Reshaping a nanobody against an IS4 family transposase

The target was an IS4 family transposase from Thiorhodococcus drewsii, possibly just one domain of it. The binder was a nanobody of 116 residues, numbered here sequentially along its chain.

Target sequence: MQWAVSVPSPSRSVCSQGGDYVLGLKGNQSTLQEPVEDFFTTAVAGQFAGVAHAYTEETDKDHGRLEIRRYWIMEDLRTLPNAARWAGLRSIGMVERTCWQDGVQSVEQRDFIASIGADAQRFATAVRGTGA

Starting nanobody: EVQLQASGGGLVQAGGSLRLSCAASRSISNSYFMGWYRQAPGKQRELVASISRSGRLKYPDSVKGRFAISRDNAENTVYLQMNSLKPEDTAVYYCNTGYGYYGNFWGQGTQVTVSS

This is the structural model for those sequences.
């Protein structure tokens, strides 16, 4: 499975063997970027109460550094405008990376659209393949 | 640990205005969510204004056009300007900010009472 790493793009890479994609959303360039951000911002604030999703996390510890990556993916796209215009779009996902080092915390969140179902392990594998 | 101090509530007549403040003990420049909620007695807490991770503002229809959320990163403070107040806006108002899954913090409420 081959993953595309840039959105929006004039073309999207699709894995030739599966036809699936997991694409990161960039700010201010996509009609889906803002609705997906709004959705996950609200969902995280409510700790995903009442939000059907799949979840997994990974922890990495290395000599005074602790990193946790948290993955959420869901198939309920009913609140997303124009979702049907995206070929094969089936799910949205979010990755939160929290890192502690030398007493300093950093947090990064990245949003994704995908053609796969709400399978958190498959989503995490795809995100790792994009260098995220 | 983040402390949030909400203030600025009070008694106001219908049609009046109030400005609520929420001072944070940690820089808000890195927060990914800032929101104001309200809760009337016996009701569930409801969102009335928020700032998203990218700075986009959202309001429910019940307050849209009357309430405005803003922030001042230098003062670590989030504001809620409330105009054209109605008796149904009477509630305890709470601020909330998020810095990630682990960092979702709530302030003490401030009472807003709108008399007819």
């Amino acid at each position: 499975m081959q993953w595309a790493v840039s959105v929006p793009s004039p073309s999207r890479s699709v894995c030739s063997q599966g036809g699936d994609y997991v694409l990161g959303l960039k700010g201010n360039q996509s009609t889906l970027q803002e609705p997906v951000e709004d959705f996950f911002t609200t969902a995280v604030a409510g700790q995903f109460a009442g939000v059907a999703h799949a979840y997994t996390e990974e922890t990495d510890k290395d000599h005074g550094r602790l990193e946790i990556r948290r993955y959420w993916i869901m198939e309920d796209l009913r609140t997303l405008p124009n979702a049907a215009r995206w070929a094969g779009l089936r799910s949205i996902g979010m990755v939160e990376r929290t890192c502690w080092q030398d007493g300093v915390q950093s947090v990064e969140q990245r949003d994704f659209i995908a053609s796969i179902g709400a399978d958190a392990q498959r989503f995490a594998t795809a995100v790792r393949g994009t260098g995220a | 640990e983040v402390q949030l101090q909400a203030s600025g509530g009070g008694l106001v007549q219908a049609g009046g205005s109030l400005r609520l403040s929420c001072a944070a003990s940690r820089s808000i420049s890195n927060s990914y969510f800032m929101g104001w909620y309200r809760q009337a007695p016996g009701k569930q807490r409801e969102l009335v204004a928020s700032i998203s991770r990218s700075g986009r503002l959202k309001y429910p229809d019940s307050v849209k056009g009357r309430f405005a959320i803003s922030r001042d990163n230098a003062e670590n403070t989030v504001y809620l300007q409330m105009n054209s107040l109605k008796p149904e806006d009477t509630a305890v108002y709470y601020c909330n900010t998020g810095y990630g899954y682990y960092g979702n913090f709530w302030g003490q409420g401030t009472q807003v009472t709108v008399s007819s």

The target's site combined a helical stretch (Glu34, Glu37, Asp38, Thr41, Val44, Ala45), a loop (Gln47, Phe48) and strand residues including Arg70, Trp72, Met94, Glu96, Val107 and Gln109. All structures and outcomes described here were computed, and none was measured in an experiment. Each round made swaps in the reference, the best design up to that point, and was judged against it.

Round 1. S52F+Y102T came out ahead in the prediction and became the reference. In CDR2, Ser52 had only grazed the target's helix, whereas Phe52 lay against its Asp38 and Thr41. In CDR3, Thr102 gave up most of the tyrosine's contact with target Arg70. Better filling beside the helix may have outweighed that loss, though contacts also changed elsewhere.

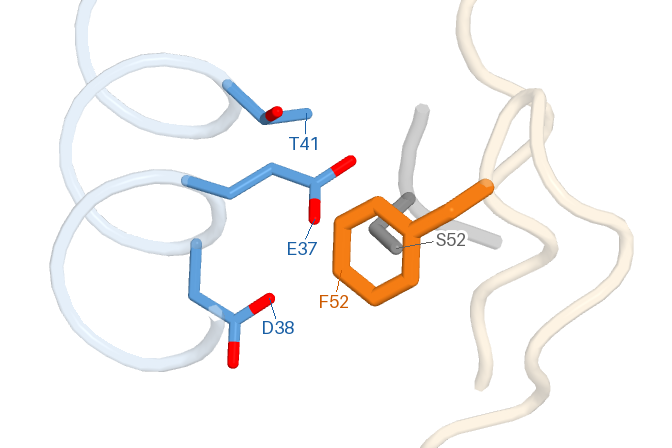
S52F beside target Glu37, Asp38 and Thr41, with the old side chain gray, the new one orange and the target's residues blue. Each close-up shows one of several predicted models, with close polar atoms joined by dashes; the text goes by what most predictions agree on, which may be fewer bonds.

Round 2. With F33S+G100K, predicted affinity fell sharply. Phe33 in CDR1 had rested on target Thr41, and Gly100 in CDR3 had sat near target Val44, Glu96 and Val107. The variant could not be placed reliably, so either losing the ring or crowding the glycine's space could have been responsible.

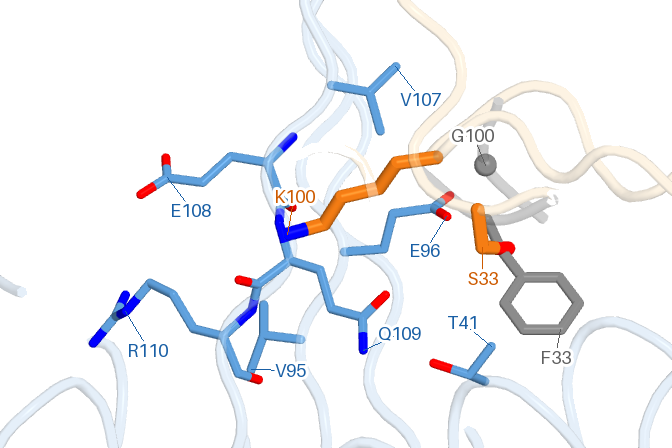
F33S+G100K laid onto the earlier design's pose, near target Thr41, Glu96 and Val107.

Round 3. F52L+R56L was predicted to destabilize the complex. Leu52 kept the phenylalanine's contacts with target Asp38 and Thr41. However, Arg56 in CDR2 had formed salt bridges with target Glu37 and Asp38, and Leu56 merely brushed target Glu34. Removing a positive charge from this acidic patch was the likelier cost.

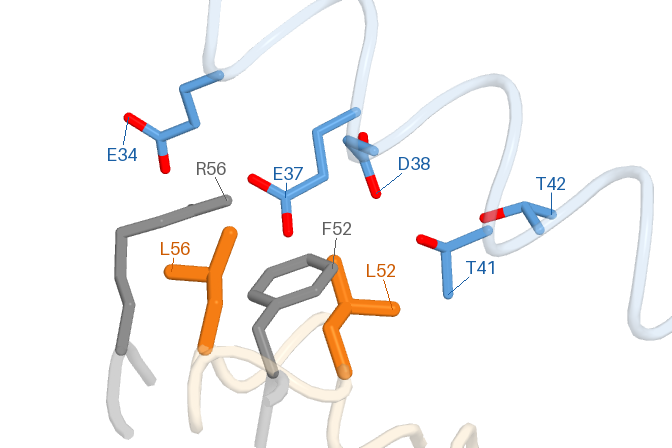
F52L+R56L beside target Glu34, Glu37, Asp38 and Thr41.

Round 4. Computed binding went down steeply with R56I+Y101A+T102R, and no dependable pose emerged. The swaps removed the charge behind Arg56's salt bridges and the Tyr101 ring, which had lain against target Gln47, Phe48, Arg70 and Trp72. They also put an arginine where Thr102 had been near the positively charged target Arg70. Their effects could not be separated.

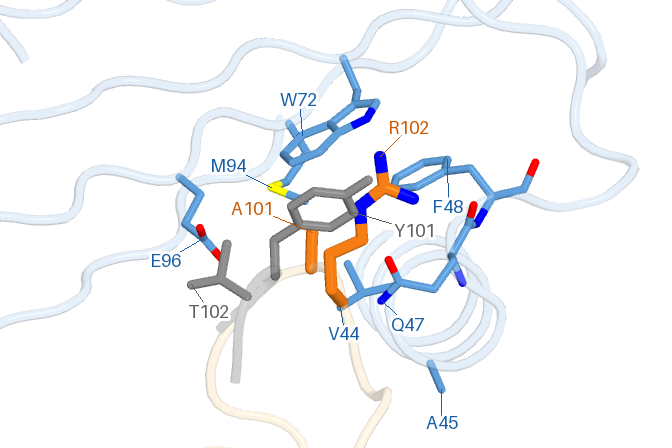
Y101A+T102R laid onto the earlier design's pose, near target Gln47, Phe48, Trp72 and Glu96.

Round 5. F33E+F52H was predicted to be very damaging. Both phenylalanines had leaned on target Thr41, and the variant's position was too uncertain to assign new contacts. Glu33 brought a negative charge toward an already acidic helix, which may have compounded the loss of nonpolar contact.

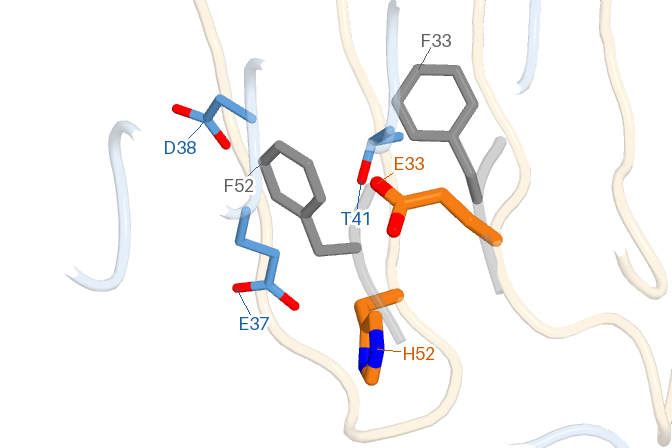
F33E+F52H near target Glu37, Asp38 and Thr41.

Round 6. Predicted affinity rose greatly with G98L+Y99I, making this the new reference. Gly98 in CDR3 had made no lasting contact, but Leu98 covered target Thr41, Val44 and Ala45, small side chains well suited to a nonpolar partner. Ile99, like the tyrosine before it, only skimmed the strands around target Val107. The pose shifted, with binder Tyr32 gaining a hydrogen bond to target Glu96 and binder Tyr101 reaching target Val44. Either swap could have driven this.

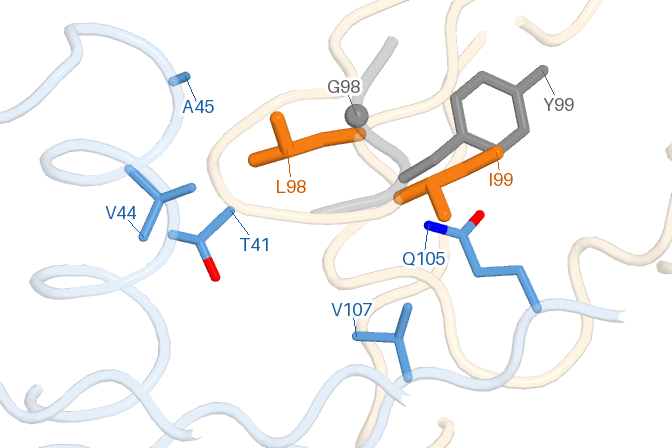
G98L+Y99I beside target Thr41, Val44, Ala45 and Val107.

Round 7. F52L+L98G+T102Y was predicted to be tolerated, finishing about level with the reference, which stayed. Leu52 kept contact with target Glu37 but lost Thr41, Gly98 gave up the leucine's patch on the helix, and Tyr102 regained target Arg70. The tyrosine may have offset the losses, or the retained Ile99 may have mattered more than its sparse contacts suggested. Either way, Leu98 was not indispensable.

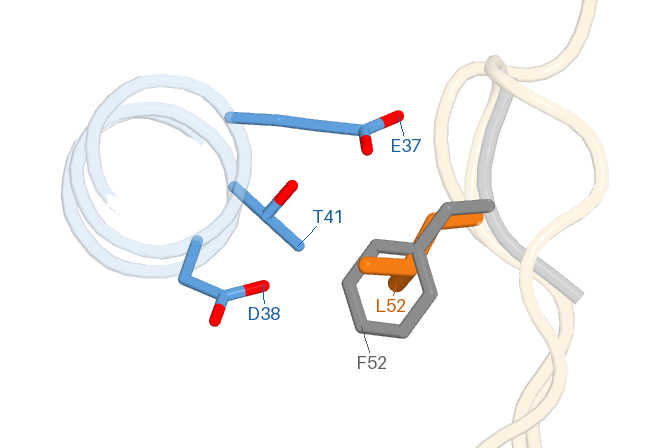
F52L beside target Glu37, Asp38 and Thr41.

Round 8. L98F+Y101W+N104V came out behind in the prediction. Phe98 retained target Val44 and Ala45 but not Thr41, while Val104 in CDR3 made fuller contact with target Ala45 and reached Gln47. Trp101 left target Val44, Gln47, Phe48 and Trp72, lying instead against the target's Arg70, Thr98 and Trp100. The pose moved and binder Tyr32 lost its hydrogen bond, suggesting that the larger rings did not fit the earlier arrangement.

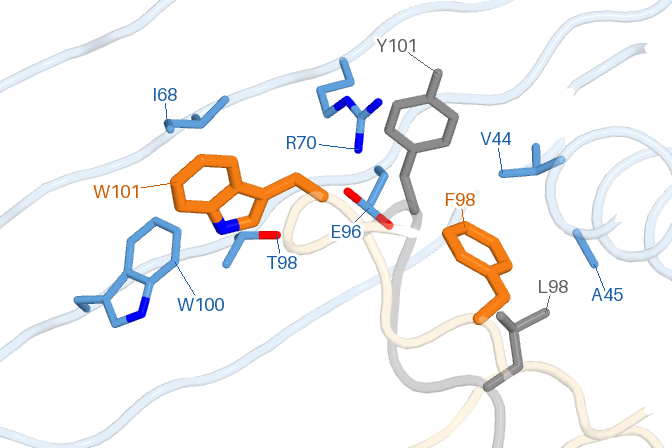
L98F+Y101W among target Val44, Ala45, Arg70, Glu96, Thr98 and Trp100.

Round 9. F33H+R56M+G100F was predicted to destabilize the complex severely, leaving no trustworthy pose. Methionine could not reproduce Arg56's salt bridges with target Glu37 and Asp38. Histidine offered a more polar ring than the Phe33 that had met target Thr41, and Phe100 added bulk near target Val44 and Glu96. Any of these could have contributed.

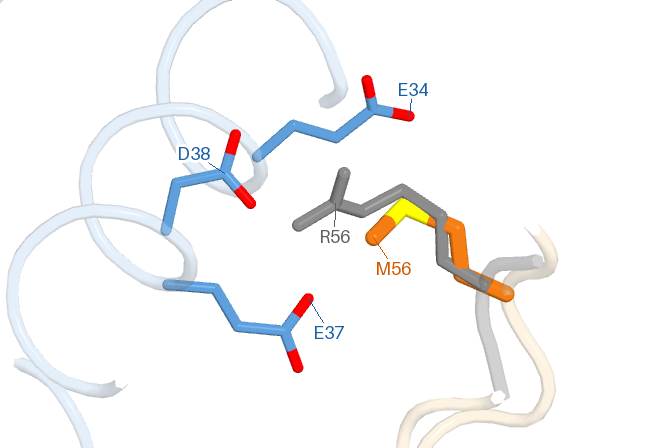
R56M laid onto the earlier design's pose, near target Glu34, Glu37 and Asp38.

Round 10. G100R+Y101H lowered computed binding. Although Gly100 had been near the acidic target Glu96, Arg100 found no steady partner. His101 lost all the tyrosine's contacts, including backbone hydrogen bonds to target Gln47 and Glu96, and only grazed target Val107. The pose shifted, perhaps because CDR3 could no longer seat itself as before.

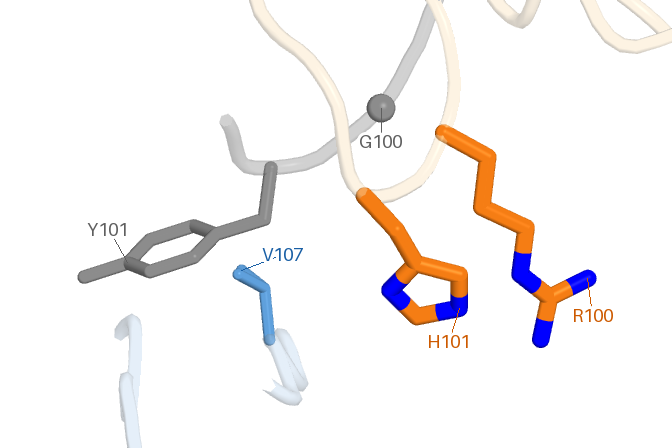
G100R+Y101H near target Val107, with the old binder laid onto the new pose.

Round 11. S31A+Y101S left predicted affinity essentially unchanged, and the reference stood. Position 31 in CDR1 made no steady contact in either form. Ser101 lost most of the ring's packing, yet still touched target Trp72, kept the backbone hydrogen bond to target Glu96 and added another hydrogen bond to that residue. This polar contact may have compensated for the missing ring.

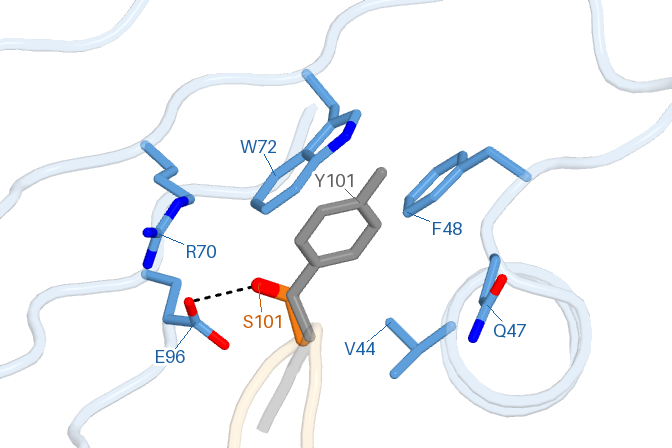
Y101S among target Val44, Gln47, Phe48, Arg70, Trp72 and Glu96.

Round 12. Computed binding went down with F52V+L98A+Y101I. Val52 lost target Thr41, and Ala98 no longer reached the helix. Ile101 preserved the tyrosine's packing partners but lost the backbone hydrogen bond to target Gln47. The pose moved, and binder Tyr32 lost its hydrogen bond to target Glu96. Round 7 had absorbed similar losses at 52 and 98, so those alone were an incomplete explanation.

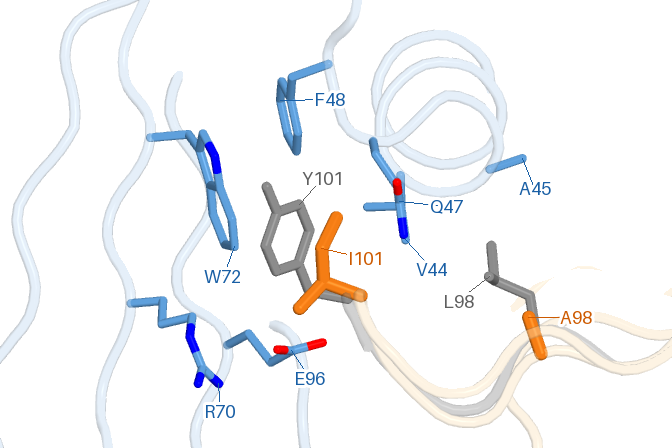
L98A+Y101I among target Val44, Ala45, Gln47, Phe48, Trp72 and Glu96.

Round 13. F52R+Y101M came out far behind in the prediction. Arg52 kept the phenylalanine's contact with target Glu37 and formed a salt bridge with Asp38 and a hydrogen bond to Thr41. Met101 kept much of the tyrosine's packing, losing target Arg70 and the backbone hydrogen bond to target Gln47. These contacts did not explain so large a drop.

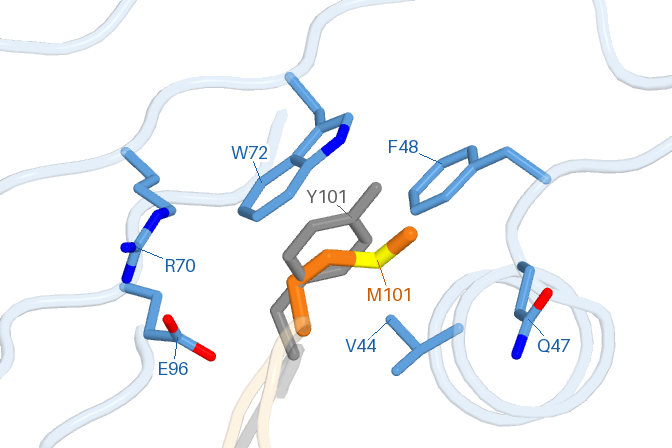
Y101M among target Val44, Gln47, Phe48, Arg70, Trp72 and Glu96.

Round 14. S31V+F52K+L57I was predicted to stabilize the complex, and it became the reference. Lys52 kept the phenylalanine's contact with target Thr41 and added a salt bridge to target Asp38. Val31 lightly touched target Gln109, position 57 in CDR2 still made no steady contact, and binder Arg53 gained a backbone hydrogen bond to target Glu37. Lysine plausibly helped by pairing a nonpolar stem with a charged tip, though round 13 showed that such a salt bridge guaranteed nothing.

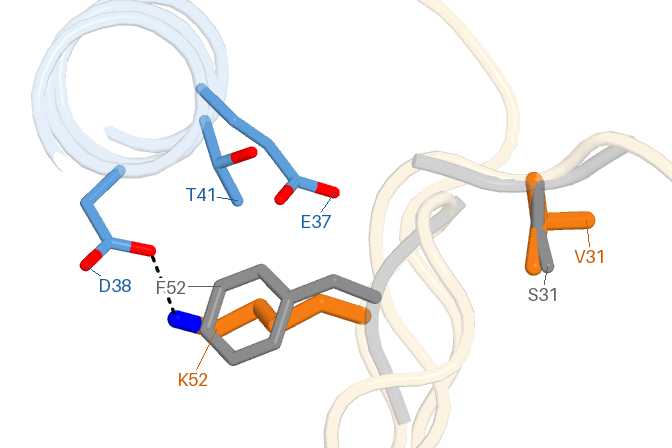
S31V+F52K with target Glu37, Asp38 and Thr41.

Round 15. Predicted affinity fell a long way with F33V+S54D. Val33 still met target Thr41, as the phenylalanine had. Ser54 in CDR2 had hydrogen-bonded to target Glu37 through both backbone and side chain, whereas Asp54 made no lasting contact, probably repelled by the like charge. Binder Tyr32 also lost target Thr41 and Met94.

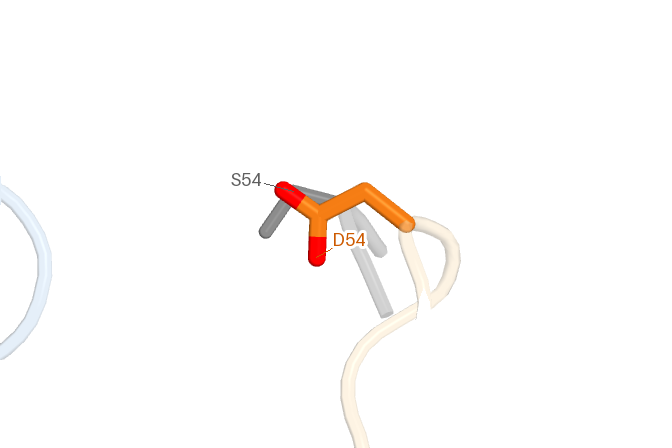
S54D with the old binder laid onto the new pose and no target residue close enough to draw.

Round 16. Y32I+L98M was predicted to be damaging. Met98 matched the leucine's contacts with target Val44 and Ala45. Tyr32 in CDR1 had spanned helix and strands, touching target Thr41, Val44, Met94, Glu96 and Gln109 and hydrogen-bonding to Glu96. Ile32 reached only target Val107 and Gln109, so losing the tyrosine's length and hydroxyl seemed the likelier cause.

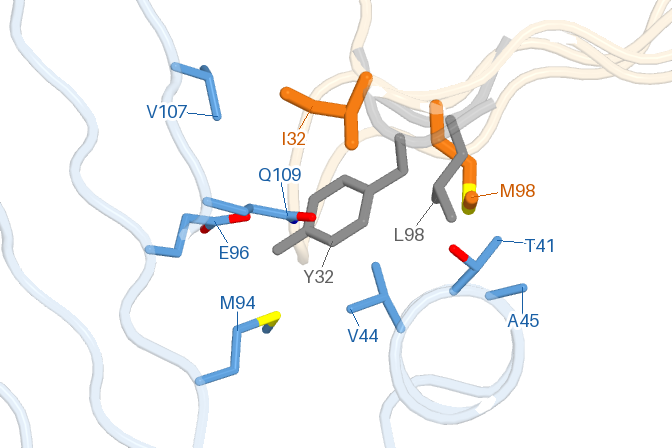
Y32I+L98M among target Thr41, Val44, Ala45, Met94, Glu96, Val107 and Gln109.

Round 17. S54K+Y101N sent computed binding down sharply. Despite its complementary charge, Lys54 only lay against target Glu37, forming no salt bridge and losing both of the serine's hydrogen bonds. Asn101 kept just target Trp72 and the backbone hydrogen bond to target Glu96. Serine at 101 had been tolerated with similarly little packing, which cast suspicion on position 54, although Asn101 also lacked that serine's extra hydrogen bond.

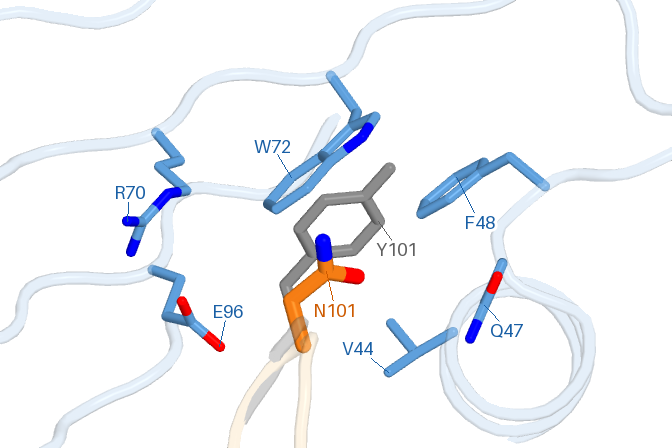
Y101N among target Val44, Gln47, Phe48, Arg70, Trp72 and Glu96.

Round 18. Y32E+L98W was predicted to destabilize the complex greatly, and no credible pose was found. Glu32 put a negative charge where tyrosine had hydrogen-bonded to target Glu96, and Trp98 put a large ring where leucine had fitted against target Val44 and Ala45. Repulsion and crowding were both possible.

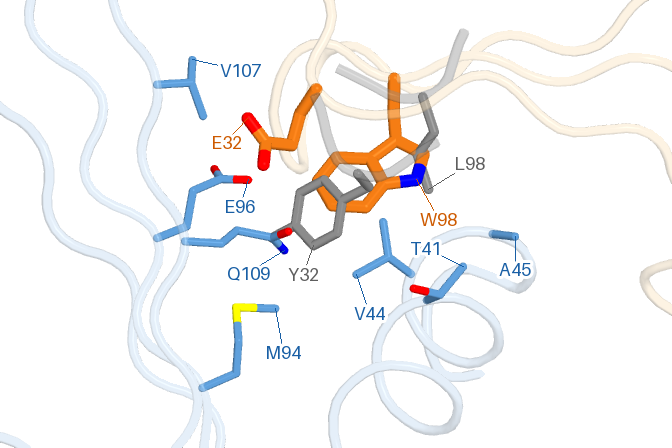
Y32E+L98W near target Thr41, Val44, Ala45, Met94 and Glu96.

The best design overall was the reference from round 14, carrying S31V+S52K+L57I+G98L+Y99I+Y102T relative to the start. It came out far ahead of the starting nanobody in the prediction, with a confidently modelled interface.

Final nanobody: EVQLQASGGGLVQAGGSLRLSCAASRSISNVYFMGWYRQAPGKQRELVASIKRSGRIKYPDSVKGRFAISRDNAENTVYLQMNSLKPEDTAVYYCNTLIGYTGNFWGQGTQVTVSS

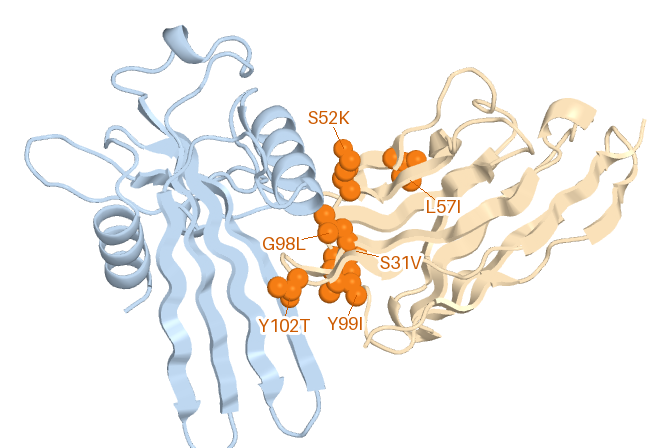
The whole final complex, with the target pale blue, the binder pale orange and side chains that differ from the start as orange spheres.

Because swaps always came in groups, what this target wanted had to be inferred. Against its acidic Glu34, Glu37 and Asp38, the predictions favored a positively charged CDR2, with Lys52 and Arg56 forming salt bridges and a small, hydrogen-bonding Ser54. The binder's unchanged Arg53 also paired with target Asp111. Around target Thr41, Val44 and Ala45, they favored aromatic Phe33 and a medium-sized nonpolar Leu98, the latter introduced with Ile99 and dispensable in one combination. Binder Tyr32 linked the helix to target Met94 and Glu96, while binder Tyr101 covered target Phe48, Arg70 and Trp72 and anchored its backbone to Gln47 and Glu96. Serine was the only replacement at 101 in a design that held level.

The predictions disfavored designs with acidic residues at binder positions 32, 33 or 54, nonpolar replacements for Arg56, large rings at 98, or bulky side chains in place of Gly100. Positive charge alone was not enough, as the designs with Arg52, Lys54 and Arg100 showed. The predictions favored charges placed to reach a partner while the surrounding packing and hydrogen bonds stayed intact.